Client: The target is a glutaredoxin domain-containing protein from Populus.

Target sequence: MDVVNAMIQEKPVVIFTKSSCCMSHSIESLIRGFGANPTIYQLDQLPNGHQIERALVQLGFRQSVPVVFVGQKLVGNERQVMSLHVKNQLVPLLIQAAENDKSNRSEPLNATSYPDRITLFANY

Starting minibinder sequence: SNEVVEAVRQLARTYKEKEAYFFAYAVLLLVAEFPASEEALEEIAEIAKEYAKKHGKYKENLRKHYESDEEYRKNPRVKRLFELIMSN

The two are predicted to dock like this:
Amino acid sequence: MDVVNAMIQEKPVVIFTKSSCCMSHSIESLIRGFGANPTIYQLDQLPNGHQIERALVQLGFRQSVPVVFVGQKLVGNERQVMSLHVKNQLVPLLIQAAENDKSNRSEPLNATSYPDRITLFANY
Amino acid sequence: SNEVVEAVRQLARTYKEKEAYFFAYAVLLLVAEFPASEEALEEIAEIAKEYAKKHGKYKENLRKHYESDEEYRKNPRVKRLFELIMSN
Repeated sequence: MDVVNAMIQEKPVVIFTKSSCCMSHSIESLIRGFGANPTIYQLDQLPNGHQIERALVQLGFRQSVPVVFVGQKLVGNERQVMSLHVKNQLVPLLIQAAENDKSNRSEPLNATSYPDRITLFANY
Repeated sequence: SNEVVEAVRQLARTYKEKEAYFFAYAVLLLVAEFPASEEALEEIAEIAKEYAKKHGKYKENLRKHYESDEEYRKNPRVKRLFELIMSN
């Protein structure tokens, strides 16, 4: 059973954090500024927070929070997010994650919404 | 080198007063980890100085981060950037 995999399904961006982590707010602000809507899990406020932490360690993340997933793939903490940002790889990952979420047959905002996110990327 | 300048410019647009401490952290981190020419460092310093005019705690936060880690003071790019930002 992989609780982390269950929690990141159907979510383009997921941030696992703790209420004591000020870095997570800044990462959230950056991601929202690109037009994405991250899901935030504060581990110290969840009854199964310790189980989730152990699962994150099993996935190879042994560092402090925040732990960021984009498109169900582990990105890392704020350092890896910043590295992707400099390399111009963060926004394409966010767009791909949002596009995969909207590839569901029930998505009514297909092509129109996607050009809007590309416009935000172009201002990057 | 231009990639770091553009990344810093975007961060300056993203972070408001409450997040000035993170912008200070991020600027040092990016310059420490990515190569930048003297011209790029001068551009980054100008962005940071304009940011500092709008966000009064930024220079204090930058100084604290810079002084907290000896590796920043040993890094020629980071040291040069810090001097450029603080020199006015």

Consultant: Every structure and binding change discussed here is a computational prediction, not an experimental observation.

Client: Rate the first trial, E3→F, E19→A and Y25→R in the binder: helps, hurts, or neutral?

Consultant: It hurts predicted binding badly, leaving no reliable bound arrangement. E3 only grazes the target, but E19 hydrogen-bonds to target S29, and Y25 lies against target M23 and E78, hydrogen-bonding to the latter. Alanine removes a polar partner and arginine removes an aromatic ring. Either loss could matter, and the starting design remains the running best.

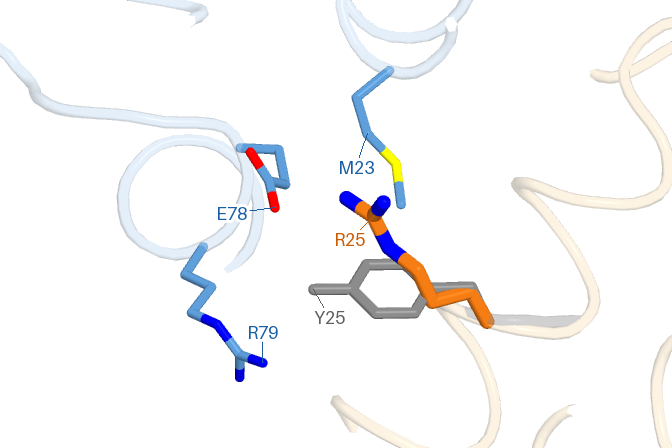
Binder Y25→R overlaid on the earlier pose, with the old side chain gray, the new one orange, and target M23, E78 and R79 blue. In every panel, a dashed line is a polar contact in that particular model; the text follows the consensus of the predictions, so the two can differ.

Client: Do F22→E, A26→E and L29→Y render the binder less effective in the predictions?

Consultant: Yes, predicted binding is far less effective. Binder F22 nestles among target M23, S26, E78 and M82, A26 brushes M82, and L29 meets R79 and M82. The variant cannot be placed with confidence. Putting carboxylates near methionines probably costs them their water without supplying a compensating partner, though the larger tyrosine may contribute.

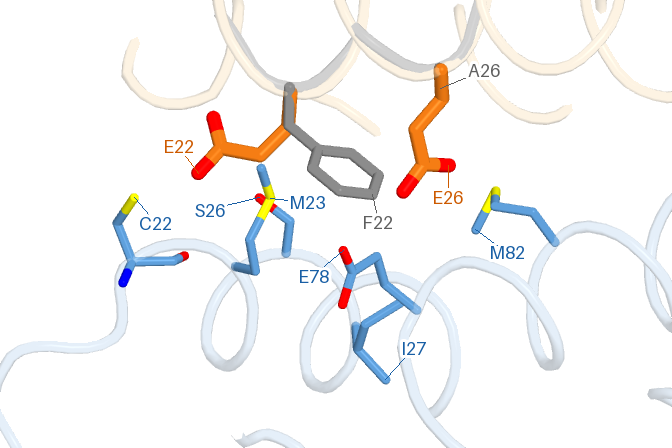
Binder F22→E and A26→E on the earlier pose, near target M23, S26, E78 and M82.

Client: How would you characterise the impact of L11→R, Y15→F and F22→R on the bound state?

Consultant: The modelled bound state is severely destabilised, with no dependable pose. Binder L11 touches target M82 and H85, and F22 also covers M82, so both arginines put charge where nonpolar side chains sit. That is a plausible cause, although Y15→F also removes the hydroxyl available to bond with the backbone of target S26.

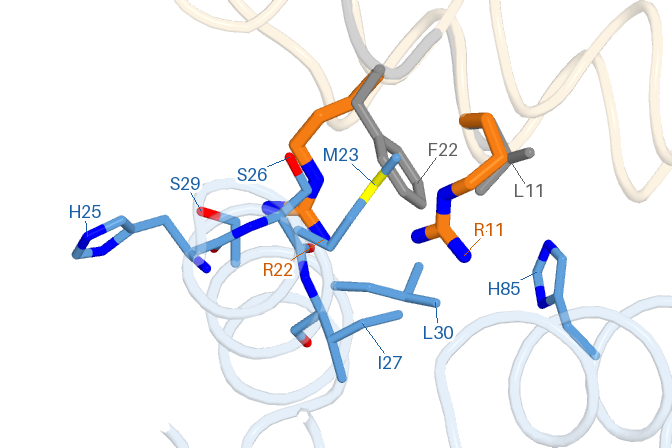
Binder F22→R and L11→R on the earlier pose, near target M23, S26, L30 and H85.

Client: Is the effect of L11→K, R13→I and E33→G on computed affinity positive, negative, or null?

Consultant: The computed effect is strongly negative, and the docking becomes uncertain. Binder R13 has no lasting target contact to lose. Lysine, however, brings charge toward target M82, while glycine deletes the salt bridge from binder E33 to target R79 and may loosen the binder's second helix. Their shares cannot be separated.

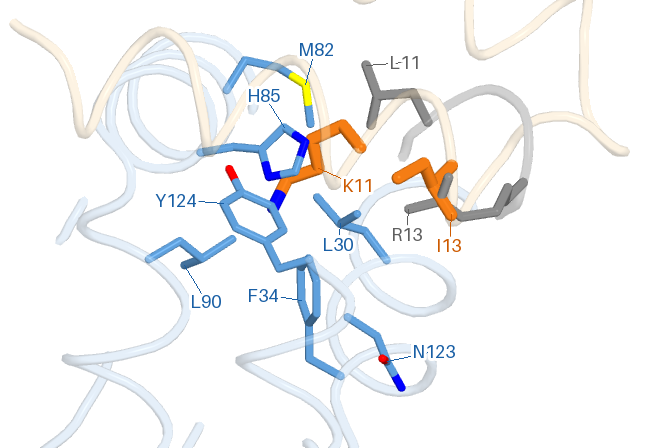
Binder L11→K and R13→I on the earlier pose, with target L30, F34, M82 and H85.

Client: Would Q10→R alone be considered an affinity-maturing mutation in the predictions?

Consultant: No, it sharply erodes predicted affinity. Q10, on the binder's first helix, rests against target H85, and with arginine there is no trustworthy pose to inspect. The longer, positively charged side chain is disfavoured in this sequence, but the contacts do not reveal why.

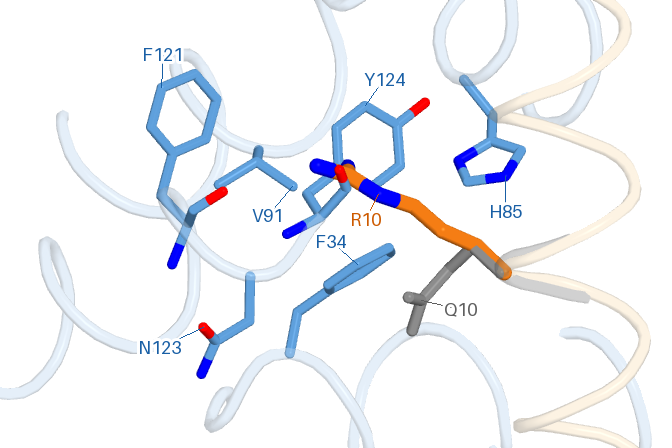
Binder Q10→R on the earlier pose, with target F34, H85, N123 and Y124.

Client: Is the variant with E3→D, E33→K and F34→K expected to bind less well than the running best?

Consultant: Yes, it is expected to bind far less well, and it finds no convincing placement. Binder E33 pairs with target R79, so lysine would turn attraction into repulsion. Binder F34, in a loop, covers target S83, V86 and K87, where another lysine would trade aromatic packing for a nearby like charge. Both look more consequential than shortening the peripheral E3.

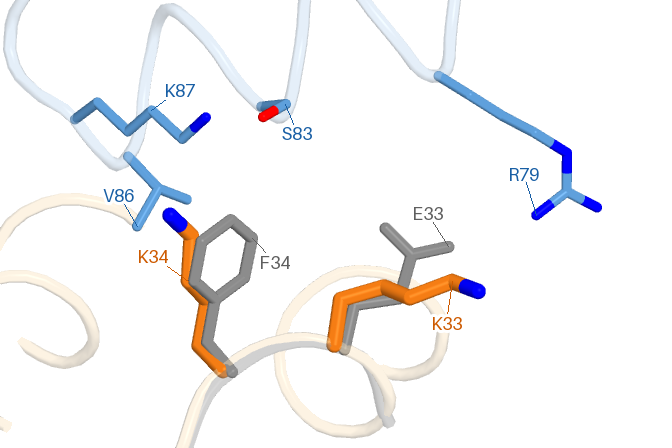
Binder E33→K and F34→K on the earlier pose, beside target R79, S83, V86 and K87.

Client: Rate E3→K, Y15→F and F34→W: helps, hurts, or neutral?

Consultant: The combination helps predicted binding and becomes the running best. Binder F15 gives up tyrosine's hydrogen bond to the backbone of target S26, but still touches that residue and now reaches target L30, a natural partner for a nonpolar ring. W34 keeps target V86 and K87 while losing S83, and K3 merely skims V86. Binder E19 also gains contact with S26. Better hydrophobic packing may explain the gain, but no mutation is isolated.

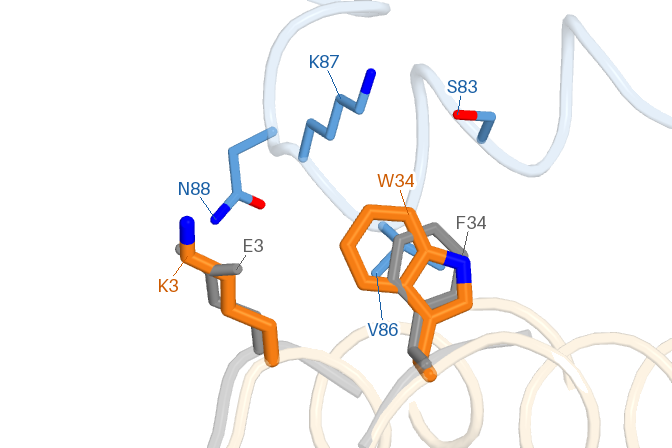
Binder F34→W and E3→K with target S83, V86, K87 and N88.

Client: With those mutations carried forward, do Q10→R, Y25→N and W34→Y make the modelled binder less effective?

Consultant: Yes, modelled binding is much less effective. In the running best, Q10 meets target H85, Y25 meets M23 and E78, and W34 meets V86 and K87. The variant's own contacts are too uncertain to read. Short, polar asparagine probably cannot cover M23 as tyrosine does, and Q10→R has already hurt alone, so little can be concluded about W34→Y.

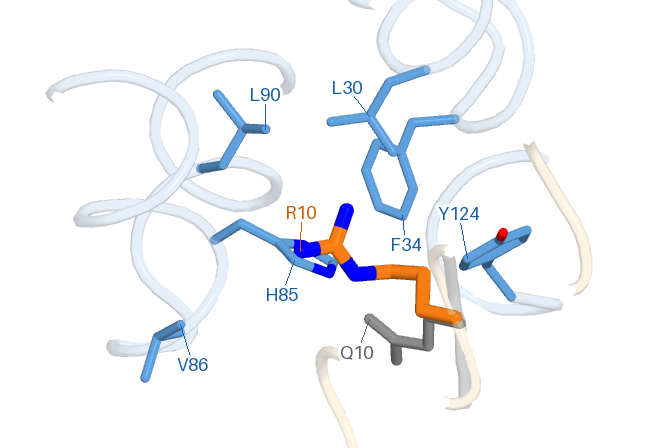
Binder Q10→R on the earlier pose, near target L30, F34, H85 and V86.

Client: What do L11→I, F15→W and Y21→F do to the bound state?

Consultant: They greatly destabilise the predicted complex, which has no settled geometry. Binder L11 fits against target L30, M82 and H85, F15 against S26 and L30, and Y21 against C22. Isoleucine branches closer to the backbone, tryptophan needs more room, and phenylalanine lacks a hydroxyl. All remain hydrophobic, suggesting that shape matters here as well as greasiness.

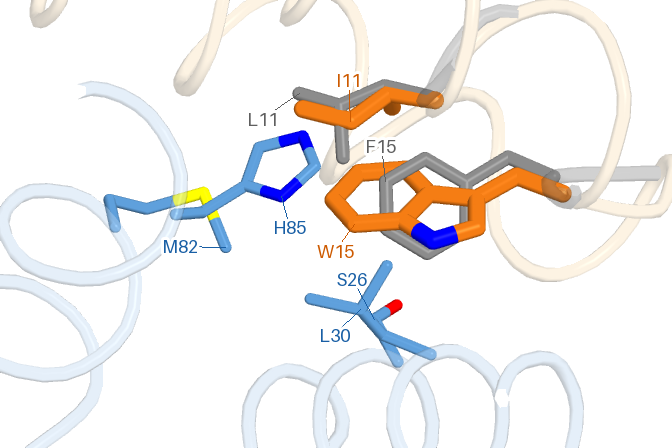
Binder L11→I and F15→W on the earlier pose, with target S26, L30, M82 and H85.

Client: Is the predicted effect of E33→W on affinity positive, negative, or null?

Consultant: The prediction is negative by a wide margin. This lone mutation in the binder's second helix removes the salt bridge to target R79, and no credible pose remains. Tryptophan can stack against arginine in principle, but here the lost charge, the added bulk or both apparently outweigh that possibility.

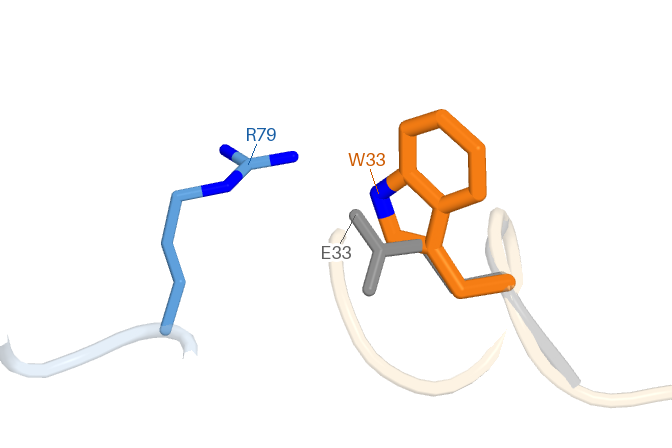
Binder E33→W on the earlier pose, beside target R79.

Client: Would E19→P, E33→H and W34→F be expected to mature affinity?

Consultant: No, they erode computed affinity, and the binder shifts position. Proline loses E19's hydrogen bonds to target H25 and S29. H33 touches target E78 and R79, with a backbone hydrogen bond to R79 replacing the salt bridge, while binder F34 lies on target M82, S83 and V86. The first helix gains contact with target G33 and F34, but Q10 leaves target H85 and L11 leaves target L30 and M82. The new packing seemingly fails to repay these losses.

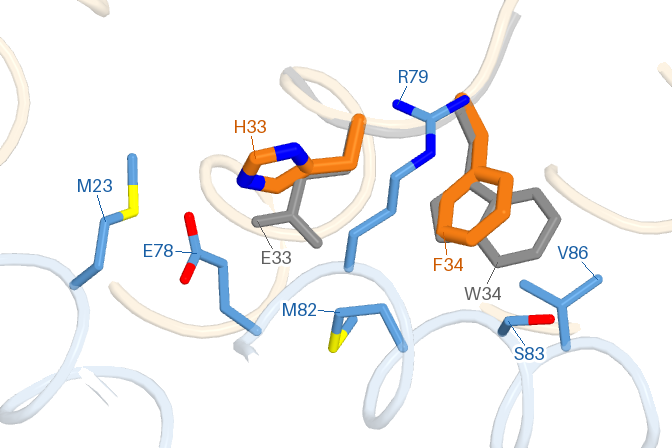
Binder W34→F and E33→H near target E78, R79, M82 and V86, with the old binder laid onto the new pose.

Client: Is the variant with A7→P, F15→Y and Y25→R predicted to bind less well than the running best?

Consultant: Yes, far less well in the prediction, with no clear docking. Binder A7 touches target V86 and makes a backbone hydrogen bond with H85, and proline could distort the first helix there. Tyrosine returns a hydroxyl to the ring beside target L30, while arginine removes the aromatic cover from target M23. Any of these could contribute.

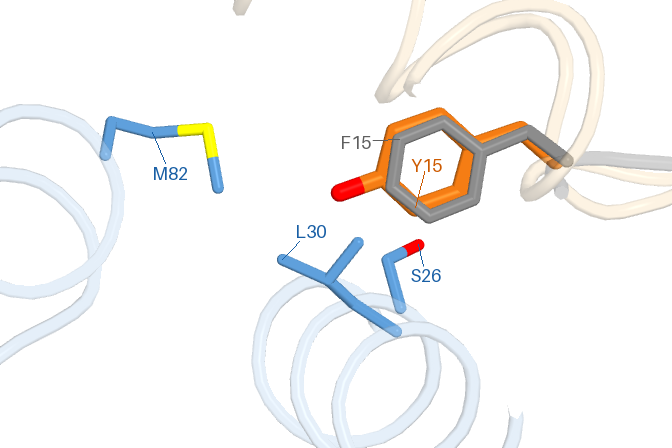
Binder F15→Y on the earlier pose, with target S26, L30 and M82.

Client: Rate A7→M, T14→E and L29→Q: helps, hurts, or neutral?

Consultant: The set hurts modelled binding severely and leaves the binder's position unresolved. Binder T14 leans on target L30, and L29 on target R79 and M82, so glutamate and glutamine add polarity beside nonpolar side chains. Methionine may also be too large where A7 approaches target H85 and V86.

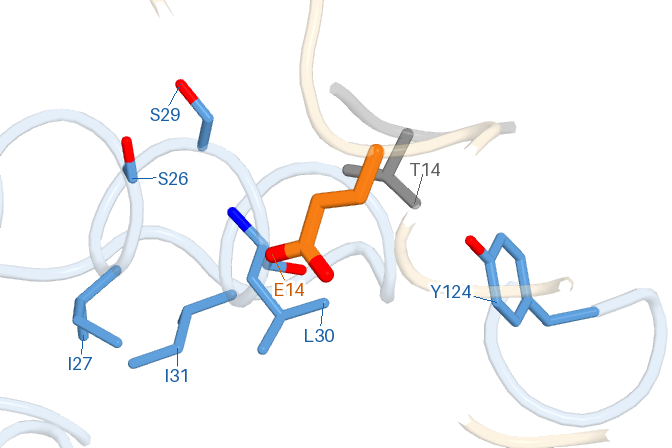
Binder T14→E on the earlier pose, near target S26, S29 and L30.

Client: Do A7→L, L11→K and Y21→N render the binder less effective in the predictions?

Consultant: Yes, predicted binding falls steeply, and no pose is well supported. Leucine could crowd binder A7's close approach to target V86, lysine puts charge beside target L30 and M82, and asparagine removes the ring touching target C22. Every trial so far that charges binder position 11 fares poorly, though always alongside other mutations.

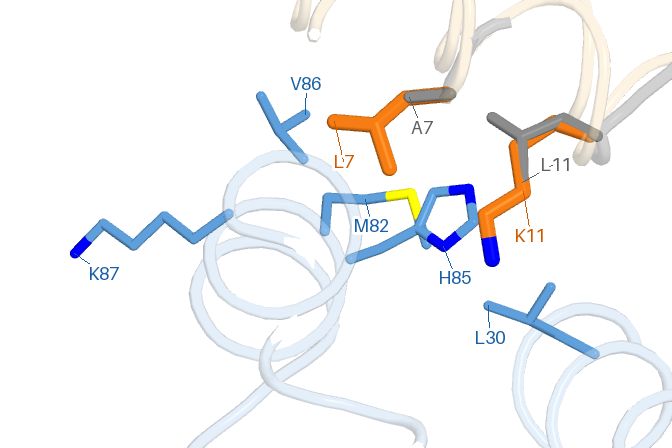
Binder L11→K and A7→L on the earlier pose, with target L30, M82, H85 and V86.

Client: How would you characterise the impact of Q10→R, F22→P and A26→L on the bound state?

Consultant: The predicted bound state is greatly stabilised, making this the running best. The pose shifts. Where binder A26 only brushes target M82, L26 reaches target S26, L30 and M82. P22 gives up F22's contacts with target M23, I27, E78 and M82, sitting against S26 and S29. R10 hydrogen-bonds to the backbone of target H85, a residue Q10 simply rests on. Binder T14 moves from target L30 to G33 and F34, F15 exchanges target S26 for S29, and L11 loses target L30.

Leucine may take over the hydrophobic space that phenylalanine vacates, with the shift giving arginine a partner. That is an inference, but since Q10→R hurts alone in the starting design, its effect appears to depend on its surroundings.

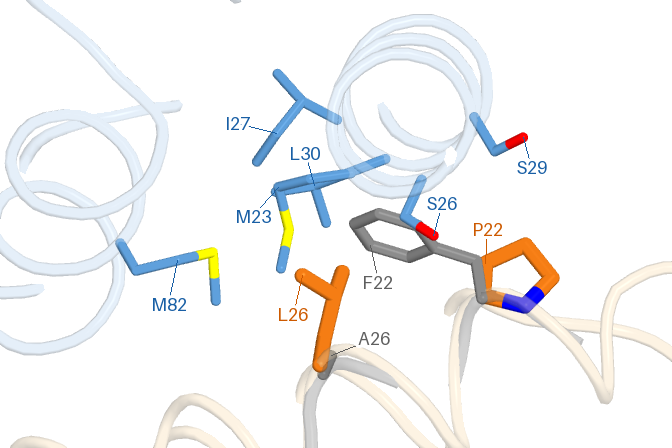
Binder F22→P and A26→L near target S26, S29, L30 and M82, with the old binder laid onto the new pose.

Client: Building on that design, is the effect of L11→R, Y25→H and L26→A on computed affinity positive, negative, or null?

Consultant: The computed effect is heavily negative, with no reliable placement. Alanine withdraws binder L26 from target S26, L30 and M82, perhaps leaving a hollow now that position 22 is small too. Arginine also replaces L11 beside target H85, and histidine offers target C22 and M23 a smaller, more polar ring than Y25, so the blame may be shared.

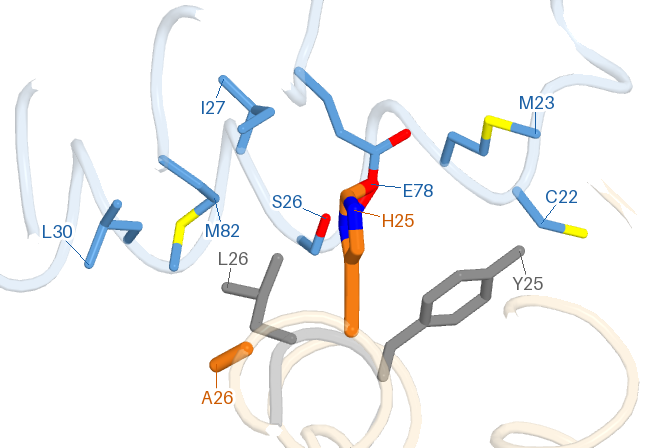
Binder Y25→H and L26→A with target C22, M23, S26, L30 and M82.

Client: Would W34→Y alone count as affinity-maturing in the predictions?

Consultant: Yes, it matures predicted affinity and becomes the running best. In the binder's loop, W34 touches target M82, S83 and V86, whereas Y34 retains only V86. The gain belongs to this mutation, but the contacts do not explain it. A smaller ring with a hydroxyl might suit a partly exposed edge.

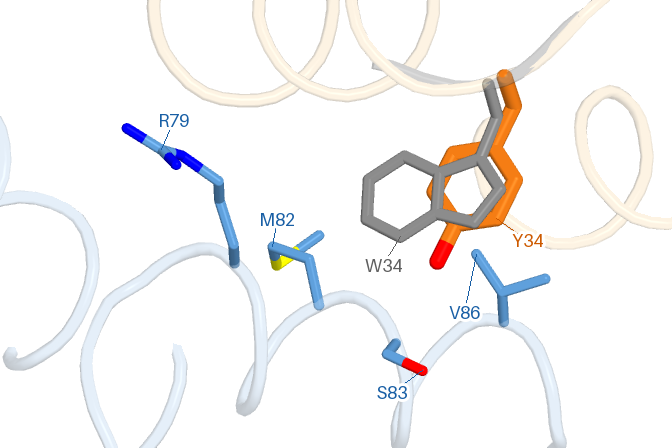
Binder W34→Y with target R79, M82, S83 and V86.

Client: Which design is best overall?

Consultant: The one carrying E3→K, Q10→R, Y15→F, F22→P, A26→L and F34→Y. It is predicted to bind far better than the starting design, with a confidently modelled interface.

Final sequence: SNKVVEAVRRLARTFKEKEAYPFAYLVLLLVAEYPASEEALEEIAEIAKEYAKKHGKYKENLRKHYESDEEYRKNPRVKRLFELIMSN

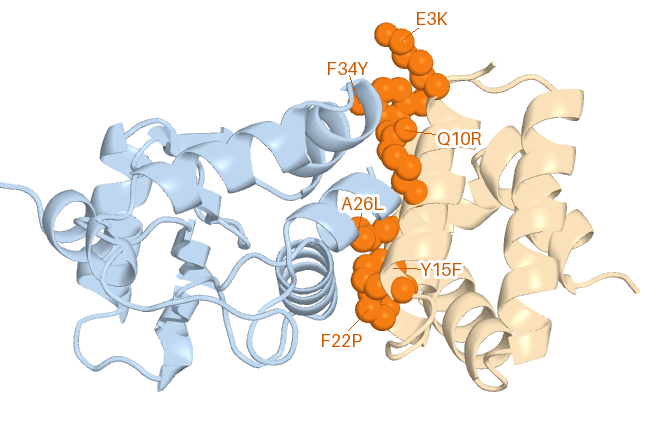
The whole final complex, with the target pale blue, the binder pale orange, and side chains that differ from the start as orange spheres.

Client: What does this target want from a binder?

Consultant: The predictions favor a well-fitted hydrophobic centre. Binder leucines 11, 26, 29 and 30 surround target M82, while F15 and L26 cover target L30. Compact P22 suits target S26 and S29, at least when accompanied by L26 and R10. Aromatic binder residues flank this centre: Y25 on target C22 and M23, Y21 on H25 with a hydrogen bond to S29, and Y34 on V86, where tyrosine is preferred to tryptophan.

They also favor a small binder A7 beside target H85 and V86, and an acidic E33 beside target R79, although that pair ends up touching without a salt bridge. Binder R10 hydrogen-bonds to target N88 and the H85 backbone in the final pose, but is disfavoured alone in the starting design.

The predictions argue against tryptophan at binder position 33. More tentatively, because these mutations come in groups, they argue against charge at 11, 22 or 26, bulk or proline at 7, and replacing Y25 or L29.